# Mutating an antibody against a MaoC-like acyl dehydratase

The target was an acyl dehydratase with a MaoC-like domain.

Target sequence: MSKMYFEDYVVGSEHPLGSYTVTEEEIISFARQYDPQPFHVDKAAAEQSIYGGLISSGWMTCGIIMRLLVQSMGDRSTSMGSPGVDEVRWIKPVYAGDTLTAVLRILEARPSSSKPDRGVVMTQWVATNQKGEVVCTVKGMGMYKRRPA

Starting antibody Fv, with the heavy (H:) and light (L:) chains each numbered sequentially: VH: DVQLQESGPSLVKPSQTLSLTCSVTGDSVTQDLWSWIRKFPGNRLEYMGYVTIFGSTYYNPSLKSRISITRDTSKNQYYLDLNSVTTEDTATYYCANLADDYWGQGTLVTVSA VL: DIVLTQSPATLSVTPGNSVSLSCRASQSINFILHWYQQKSHESPRLLIKYAYIRASGIPSRFRGRGRGTRFRLSINSVETEDFGMYFCQQTKKAPKTFGGGTKLEIK

Folding the sequences together gives this model.
């Protein structure tokens, strides 16, 4: 498989990340470790909440999208990491049993002027549930190696 | 909650520049990608191009030498200029955000002597 | 550019019957294919995103299928409000492109 270099991240394109079905067990396991709010760890409490059922931590949803991103690239990745994210939006709850479909939208791409081996790509992760609702977006940037000469 | 509206002339003479404005409410022209699309009389849709969050532009190669998309962040508007028009540019022109289902109502522009 | 070929160009149907519309891509676009409906004097309306996900508010009689290069839109039990143009669109590779459309008309 050919590597995905900076030049392959074309502005205005969408890259498929795949789909992931969220399980109750994952929701509870993640939340016990990192976000132990009642509506993430306790089904009865969640059913009595404004959500009406057990929901994923927003941070777990971000992790799912990152997992899909990493898995979609595999050995083709030329990622050099990221200095951060600009915006995370948790637009809709993610319930046990939901299937999330994710894409990477390419918003901007700029070669680094100070470091010629790389470029910076501004991206948006978009996760959509089985009902057609966007549940999470993450705007940020990644650094990628430029194609060798 | 996002609304887009096209404005501009409905008639343009051949060889002139077609200029349209899209007014955006409910979102900022700096917070999304904003596009122009046209529909020809035979119902064919053509994606024309867009402006990015930072003001960079992408154009359909078929239009690259003739098209310009710009924006004015203080007015929350973005613009289409299409140079050297011919009767083949007669179409309904739409502004739309790139990712979501927000479209303007469309404006018919006729290119005729 | 990625060319999307829609067939048939026109499809005549009696209300209550079911139809299927085809869209074929000139190269793989994975699942990055969308379906729009456009009625006369209206803006396009998104029906299906990412091959199979119904947009918000779209009735369950609309279903999308496909991956790679071959995609279909099914309409079960066509209603009178469903008549109009149907377009597929790919957004995987710039420039974004539309299919030539299928006109759904009353038989």

Every structure and binding effect described here was computed, and none was measured.

1. H:T52->I and L:R54->N: predicted binding deteriorated sharply versus the starting baseline. H:T52 had donated a hydrogen bond to the target's E108 (target residues carry no prefix), while L:R54 had only grazed K131 and G132. Isoleucine has no hydroxyl to offer a carboxylate, which may have mattered. The variant could not be placed reliably on the target, though, so the cause stayed uncertain.

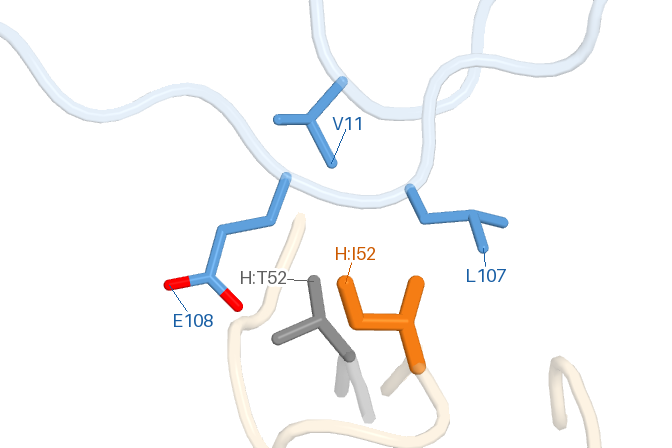
H:T52->I near V11, L107 and E108, with the old side chain in gray, the new one in orange and target residues in blue. Only one of the repeated predictions is pictured each time, with dashes for its possible hydrogen bonds; a bond that most other predictions lack is treated as absent in the text.

2. So here's the deal with the L:F31->I, L:Y52->E and L:T91->I variant: it was predicted to bind far worse. L:F31 had rested against P16, T101 and V103, L:Y52 had hydrogen-bonded to S19 and T101, and L:T91 had held E14 through both backbone and side chain. Two rings and the threonine hydroxyl disappeared at once. No trustworthy arrangement of the complex emerged, and no single mutation could be blamed.

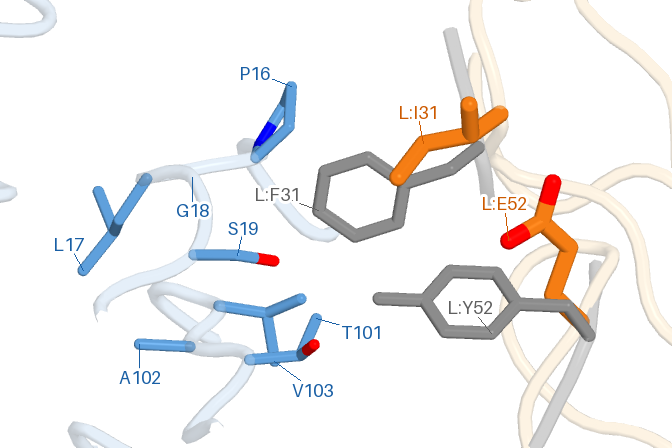
L:F31->I and L:Y52->E near P16, S19, T101 and V103, with the variant laid onto the earlier design's pose.

3. Flag on L:K92->I and L:A94->M: a large predicted affinity gain. In light-chain CDR3, L:A94 had hardly reached the target, whereas methionine lay against V10 and G12. A longer nonpolar side chain plausibly filled unused space there. L:I92 gave up lysine's backbone hydrogen bond with E14 and most of its contact with P16, though L:T91 settled closer against E14. Hydrogen bonds from H:Y50 to G12 and L:K49 to G132 also went, as did the H:L33 contact with L107, so the contacts only partly explained the gain. This became the baseline.

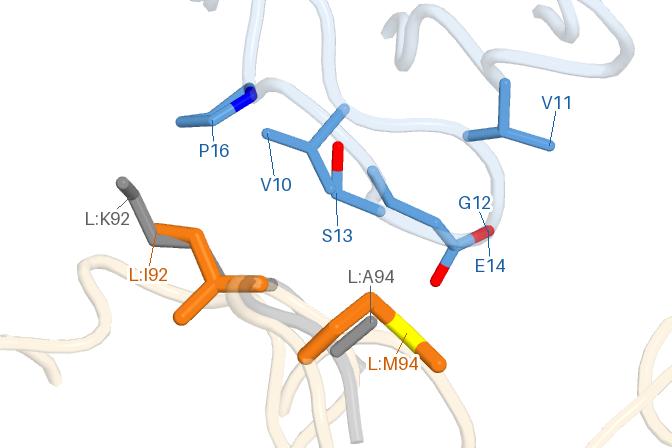
L:A94->M and L:K92->I beside V10, G12, E14 and P16.

4. Following H:A99->F, L:Y52->F and L:T91->S, the modelled complex was more stable. In heavy-chain CDR3, alanine had just brushed R105, but phenylalanine pressed against both R105 and V126. An aromatic face suits an arginine and a neighboring valine, making this a likely contributor. L:F52 traded a hydrogen bond to T101 for nonpolar contact, L:S91 kept all of threonine's interactions with E14, and H:L33 regained L107. All three mutations were carried forward.

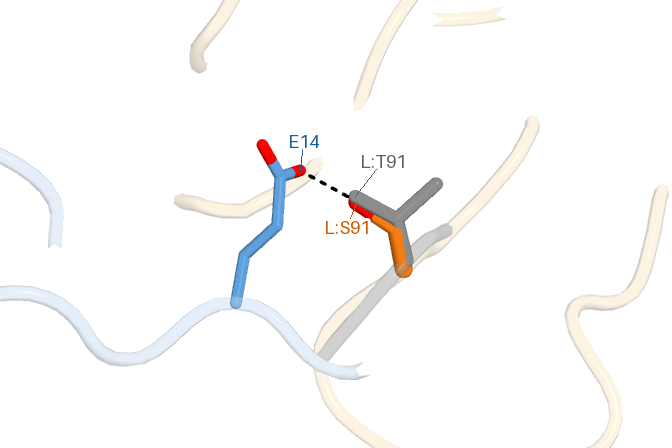
L:T91->S next to E14.

5. With H:Y50->R, L:Y50->K and L:I92->N applied, predicted binding was greatly reduced. H:R50 still touched V11 but lost tyrosine's hydrogen bond to its backbone and the contact with G12. L:K50 stayed against V103 and bonded to T128, yet left E14 despite their opposite charges. L:N92 gained a hydrogen bond to the E14 backbone, while the salt bridge from H:D32 to R105 broke. Flexible cations seemed poor substitutes for the tyrosines, and the baseline stood.

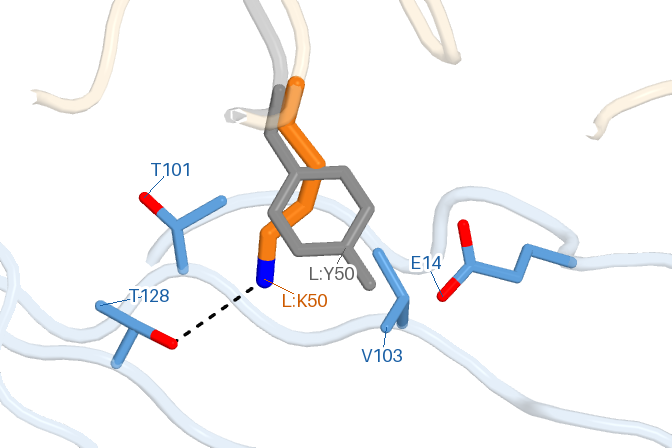
L:Y50->K among E14, T101, V103 and T128.

6. Once H:Q31->S, H:I53->L and L:N30->G were in the sequence, expected affinity was about unchanged. H:S31 kept the hydrogen bond to K139, which came from the backbone and so needed no glutamine. H:L53 sat more snugly against L107 than isoleucine had, while L:G30 let go of P16. These positions may have been tolerant, or small gains and losses may have cancelled. The mutations were not kept.

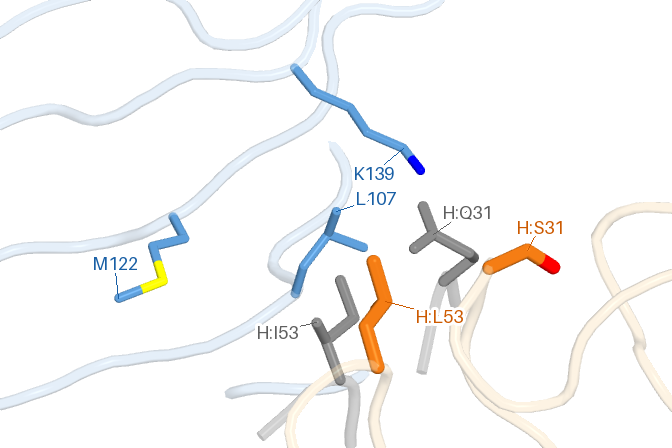
H:I53->L and H:Q31->S with L107, M122 and K139.

7. H:D32->E, H:F54->W and H:F99->Y: predicted binding held roughly steady. H:E32 lost the salt bridge to R105, but H:D100 formed one in its place. H:W54 kept E108 and M122 and exchanged R110 for L107. H:Y99 left V126, spread across G12, E14, R105 and L107, and hydrogen-bonded to the backbones of G12, S13 and I106. The extra bonds brought no net benefit, perhaps because they were offset by losses such as the H:Q31 bond to K139. The baseline stayed.

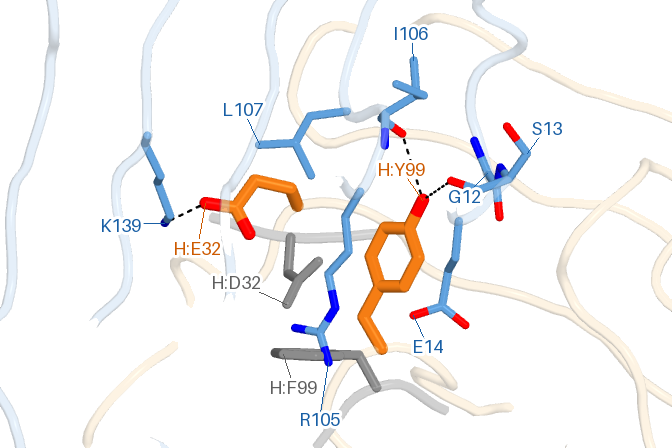
H:F99->Y and H:D32->E with G12, S13, E14, R105, I106, L107 and K139.

8. The H:S56->T, H:F99->I and L:K96->R variant was predicted to bind worse than the baseline. Two of the swaps preserved their hydrogen bonds, H:T56 to E108 and L:R96 to the G12 backbone. H:I99, however, only skimmed R105, L107 and Q124, where phenylalanine had leaned firmly on R105 and V126. The H:D32 salt bridge vanished too. The short, branched side chain probably could not cover the surface that the ring had.

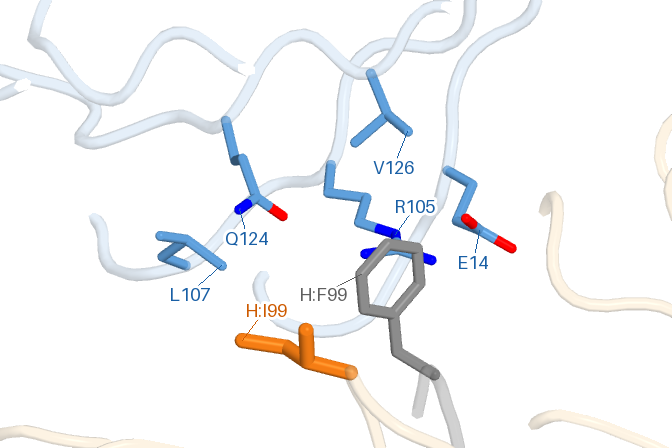
H:F99->I near R105, L107, Q124 and V126.

9. Flag on H:Q31->E, L:Y50->I and L:I92->H: a large predicted affinity loss. H:E31 gained a salt bridge with K139 but also came close to the like-charged E87. L:I50 touched E14, P16 and V103 without tyrosine's hydrogen bond to E14, and L:H92 remained marginal. The antibody shifted on the target, losing the links from H:D32 to R105, H:L33 to L107 and H:Y50 to the V11 backbone. The new charge pair apparently could not make up for all that.

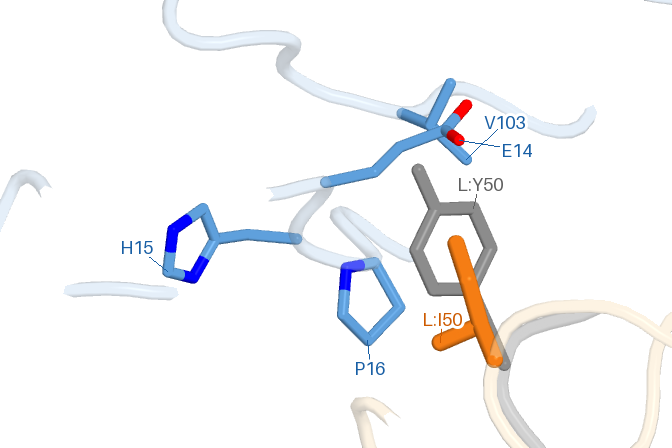
L:Y50->I near E14, H15, P16 and V103, with the old binder laid onto the new pose.

10. Following H:Y50->H and H:T52->Y, the computed complex was less stable. In heavy-chain CDR2, H:H50 still touched V11 but no longer bonded to its backbone or covered G12. H:Y52 lay against L107 and E108 without threonine's hydrogen bond, and neighboring H:F54 lost E108. Histidine may have been too short for its site, and tyrosine too bulky for the other.

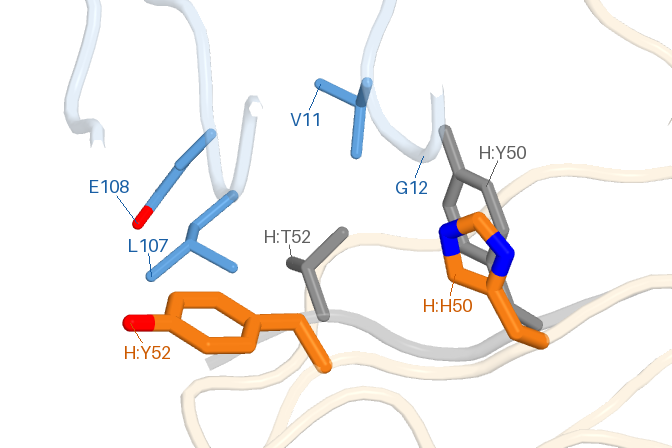
H:T52->Y and H:Y50->H with V11, G12, L107 and E108.

11. With H:Y50->R and L:S91->P applied, binding was expected to be much reduced. This time H:R50 kept the hydrogen bond to the V11 backbone, but it again missed G12. L:P91 retained its backbone bond with E14 while lacking the hydroxyl for the side-chain bond. H:F99 moved from V126 toward G12 and E14, and the H:D32 salt bridge broke. Reproducing tyrosine's hydrogen bond was not enough to rescue this pair.

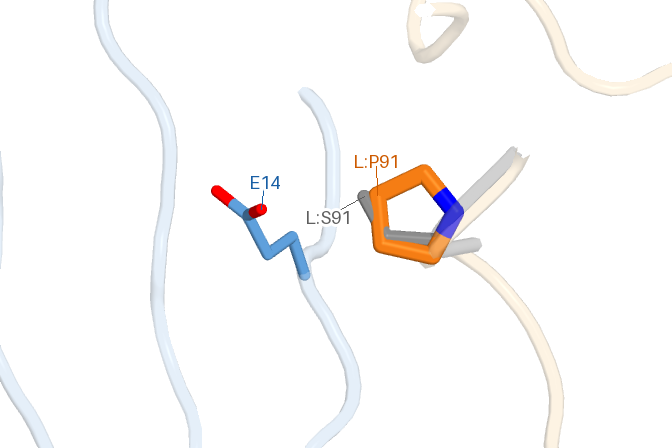
L:S91->P beside E14.

12. Once H:F99->L and L:Y50->F were in the sequence, predicted affinity was far lower. H:L99 kept R105 but lost V126. L:F50 differed from tyrosine by just a hydroxyl, yet it lost all contact with E14 and retained only V103. Together with designs 5 and 9, this suggested that the tyrosine's bond to E14 mattered, although the missing ring at H:99 could have shared the blame.

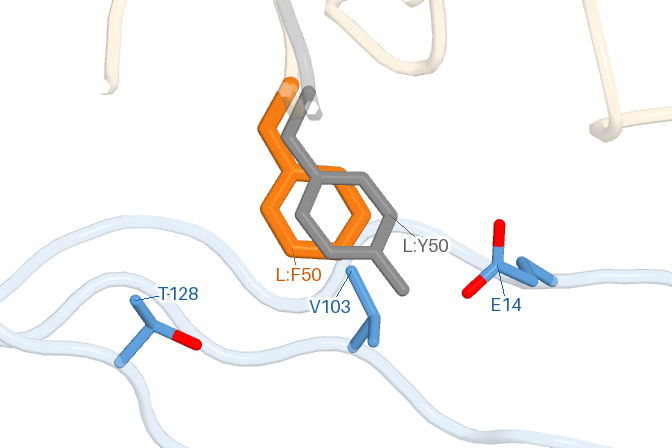
L:Y50->F with E14, V103 and T128.

13. L:F31->R and L:S91->K: predicted binding deteriorated sharply, and the position of the antibody became uncertain. L:F31 had covered the largely nonpolar patch of P16, T101 and V103, an unpromising home for a charge. Lysine at L:91 might in principle pair with E14, but it is much longer than the serine that had fitted there. Either mismatch could have been responsible.

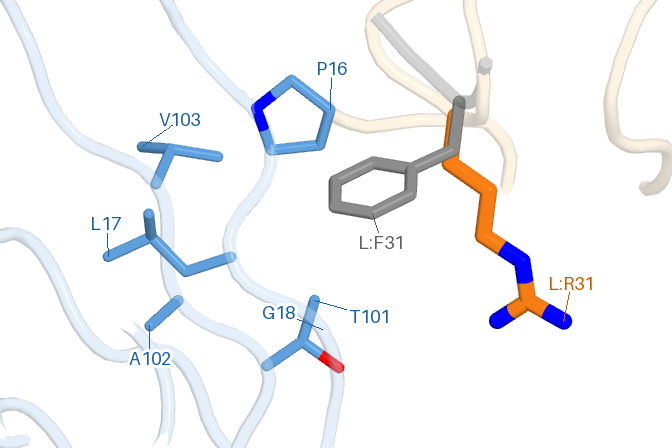
L:F31->R near P16, G18, T101 and V103.

14. As for the H:L33->K, H:F54->I and L:S91->G variant, it was modelled to bind far worse. H:K33 left hydrophobic L107 for G12, and H:I54 kept E108 but lost R110 and M122. L:G91, having no side chain, held E14 only through the backbone. H:F99 again slid off V126, and H:D32 parted from R105. Each mutation removed side-chain contacts, so the damage may have been cumulative.

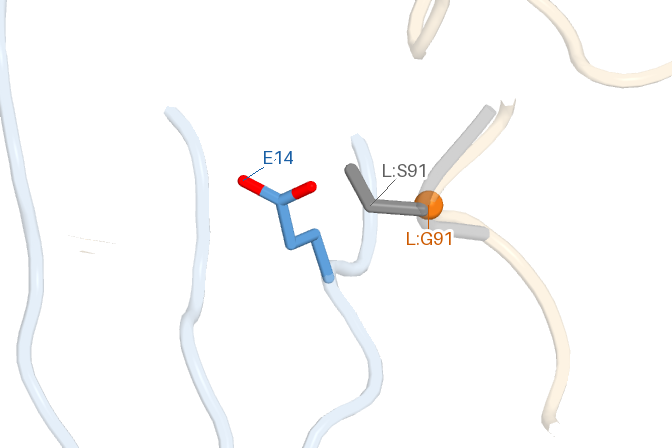
L:S91->G next to E14.

15. Flag on H:Q31->S, H:L33->F and H:T52->N: a predicted affinity gain. H:F33 kept leucine's contact with L107 and extended to V11 and G12, its broader ring spanning both stretches of the target. H:N52 swapped the hydrogen bond to E108 for one to the L107 backbone, and H:F54 also gained L107 while leaving R110. H:S31 lost the bond to K139. Fuller coverage around L107 was a plausible explanation, though no mutation was tested alone. This became the baseline.

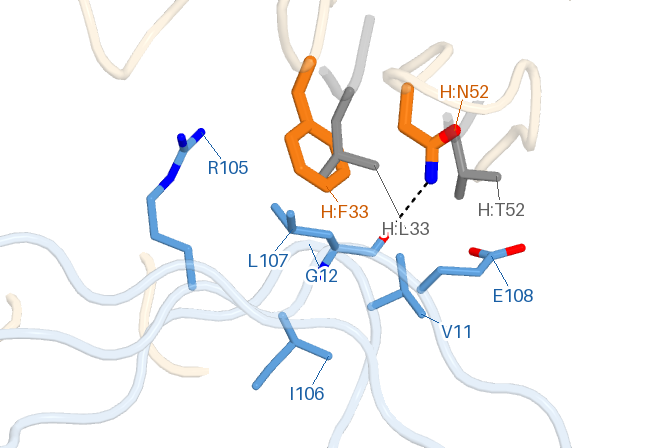
H:L33->F and H:T52->N with V11, G12, L107 and E108.

16. Following H:N52->S and L:M94->L, the modelled complex was about equally stable. H:S52 made no lasting target contact where asparagine had bonded to L107, and L:L94 kept G12 but lost V10. Hydrogen bonds from H:S56 to E108 and L:K96 to G12 also disappeared. The contacts did not explain why these losses cost so little. The baseline was retained.

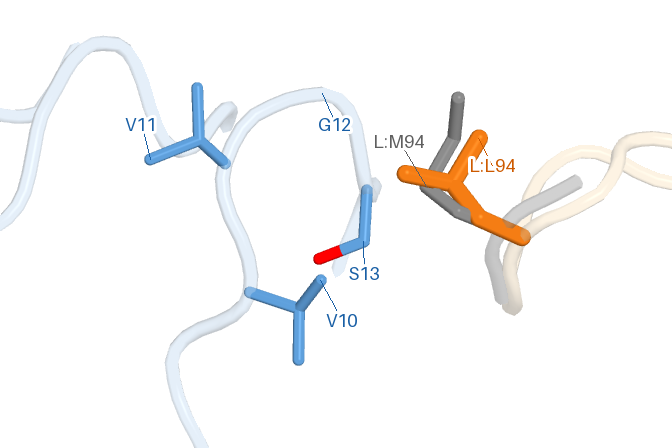
L:M94->L near V10, V11, G12 and S13.

Design 15 was the best overall, with a confidently modelled interface and far better predicted binding than the start. It carried H:Q31->S, H:L33->F, H:T52->N and H:A99->F, along with L:Y52->F, L:T91->S, L:K92->I and L:A94->M.

Final sequence: VH: DVQLQESGPSLVKPSQTLSLTCSVTGDSVTSDFWSWIRKFPGNRLEYMGYVNIFGSTYYNPSLKSRISITRDTSKNQYYLDLNSVTTEDTATYYCANLFDDYWGQGTLVTVSA VL: DIVLTQSPATLSVTPGNSVSLSCRASQSINFILHWYQQKSHESPRLLIKYAFIRASGIPSRFRGRGRGTRFRLSINSVETEDFGMYFCQQSIKMPKTFGGGTKLEIK

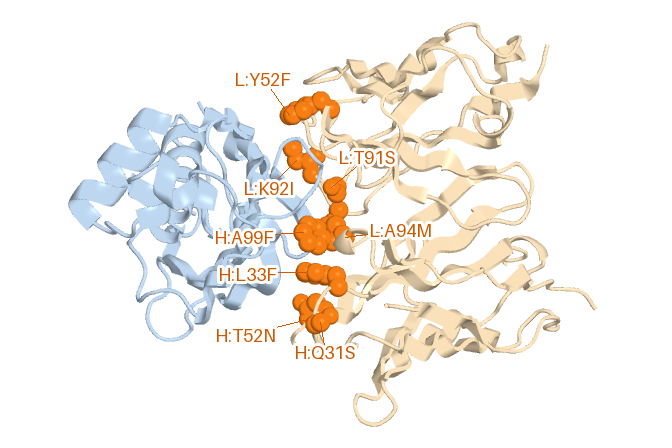
The whole final complex, with the target in pale blue, the binder in pale orange and side chains that differ from the start as orange spheres.

So what did this target want? Because mutations always came in groups, preferences at single positions were inferences. The predictions favored aromatic rings over its exposed strands and adjoining loop: H:F33 across V11, G12 and L107, H:Y50 over V11 and G12, H:F54 by L107, E108 and M122, and L:F31 on P16, T101 and V103. H:99 did best with phenylalanine against R105 and V126, though tyrosine seemed tolerated. A sizeable nonpolar residue, methionine or leucine, suited L:94 beside G12.

Among polar contacts, the predictions favored hydroxyls for E14, from tyrosine at L:50 and serine or threonine at L:91. They also favored an acidic partner for R105, usually H:D32, and a small polar residue at H:52 near L107 and E108. H:31 appeared more forgiving. What they disfavored was replacing either chain's Y50, putting aliphatic side chains in place of the H:99 ring, removing the L:91 hydroxyl, placing isoleucine or tyrosine at H:52, and introducing positive charges at H:33 or L:31, where the target offered mostly nonpolar surface.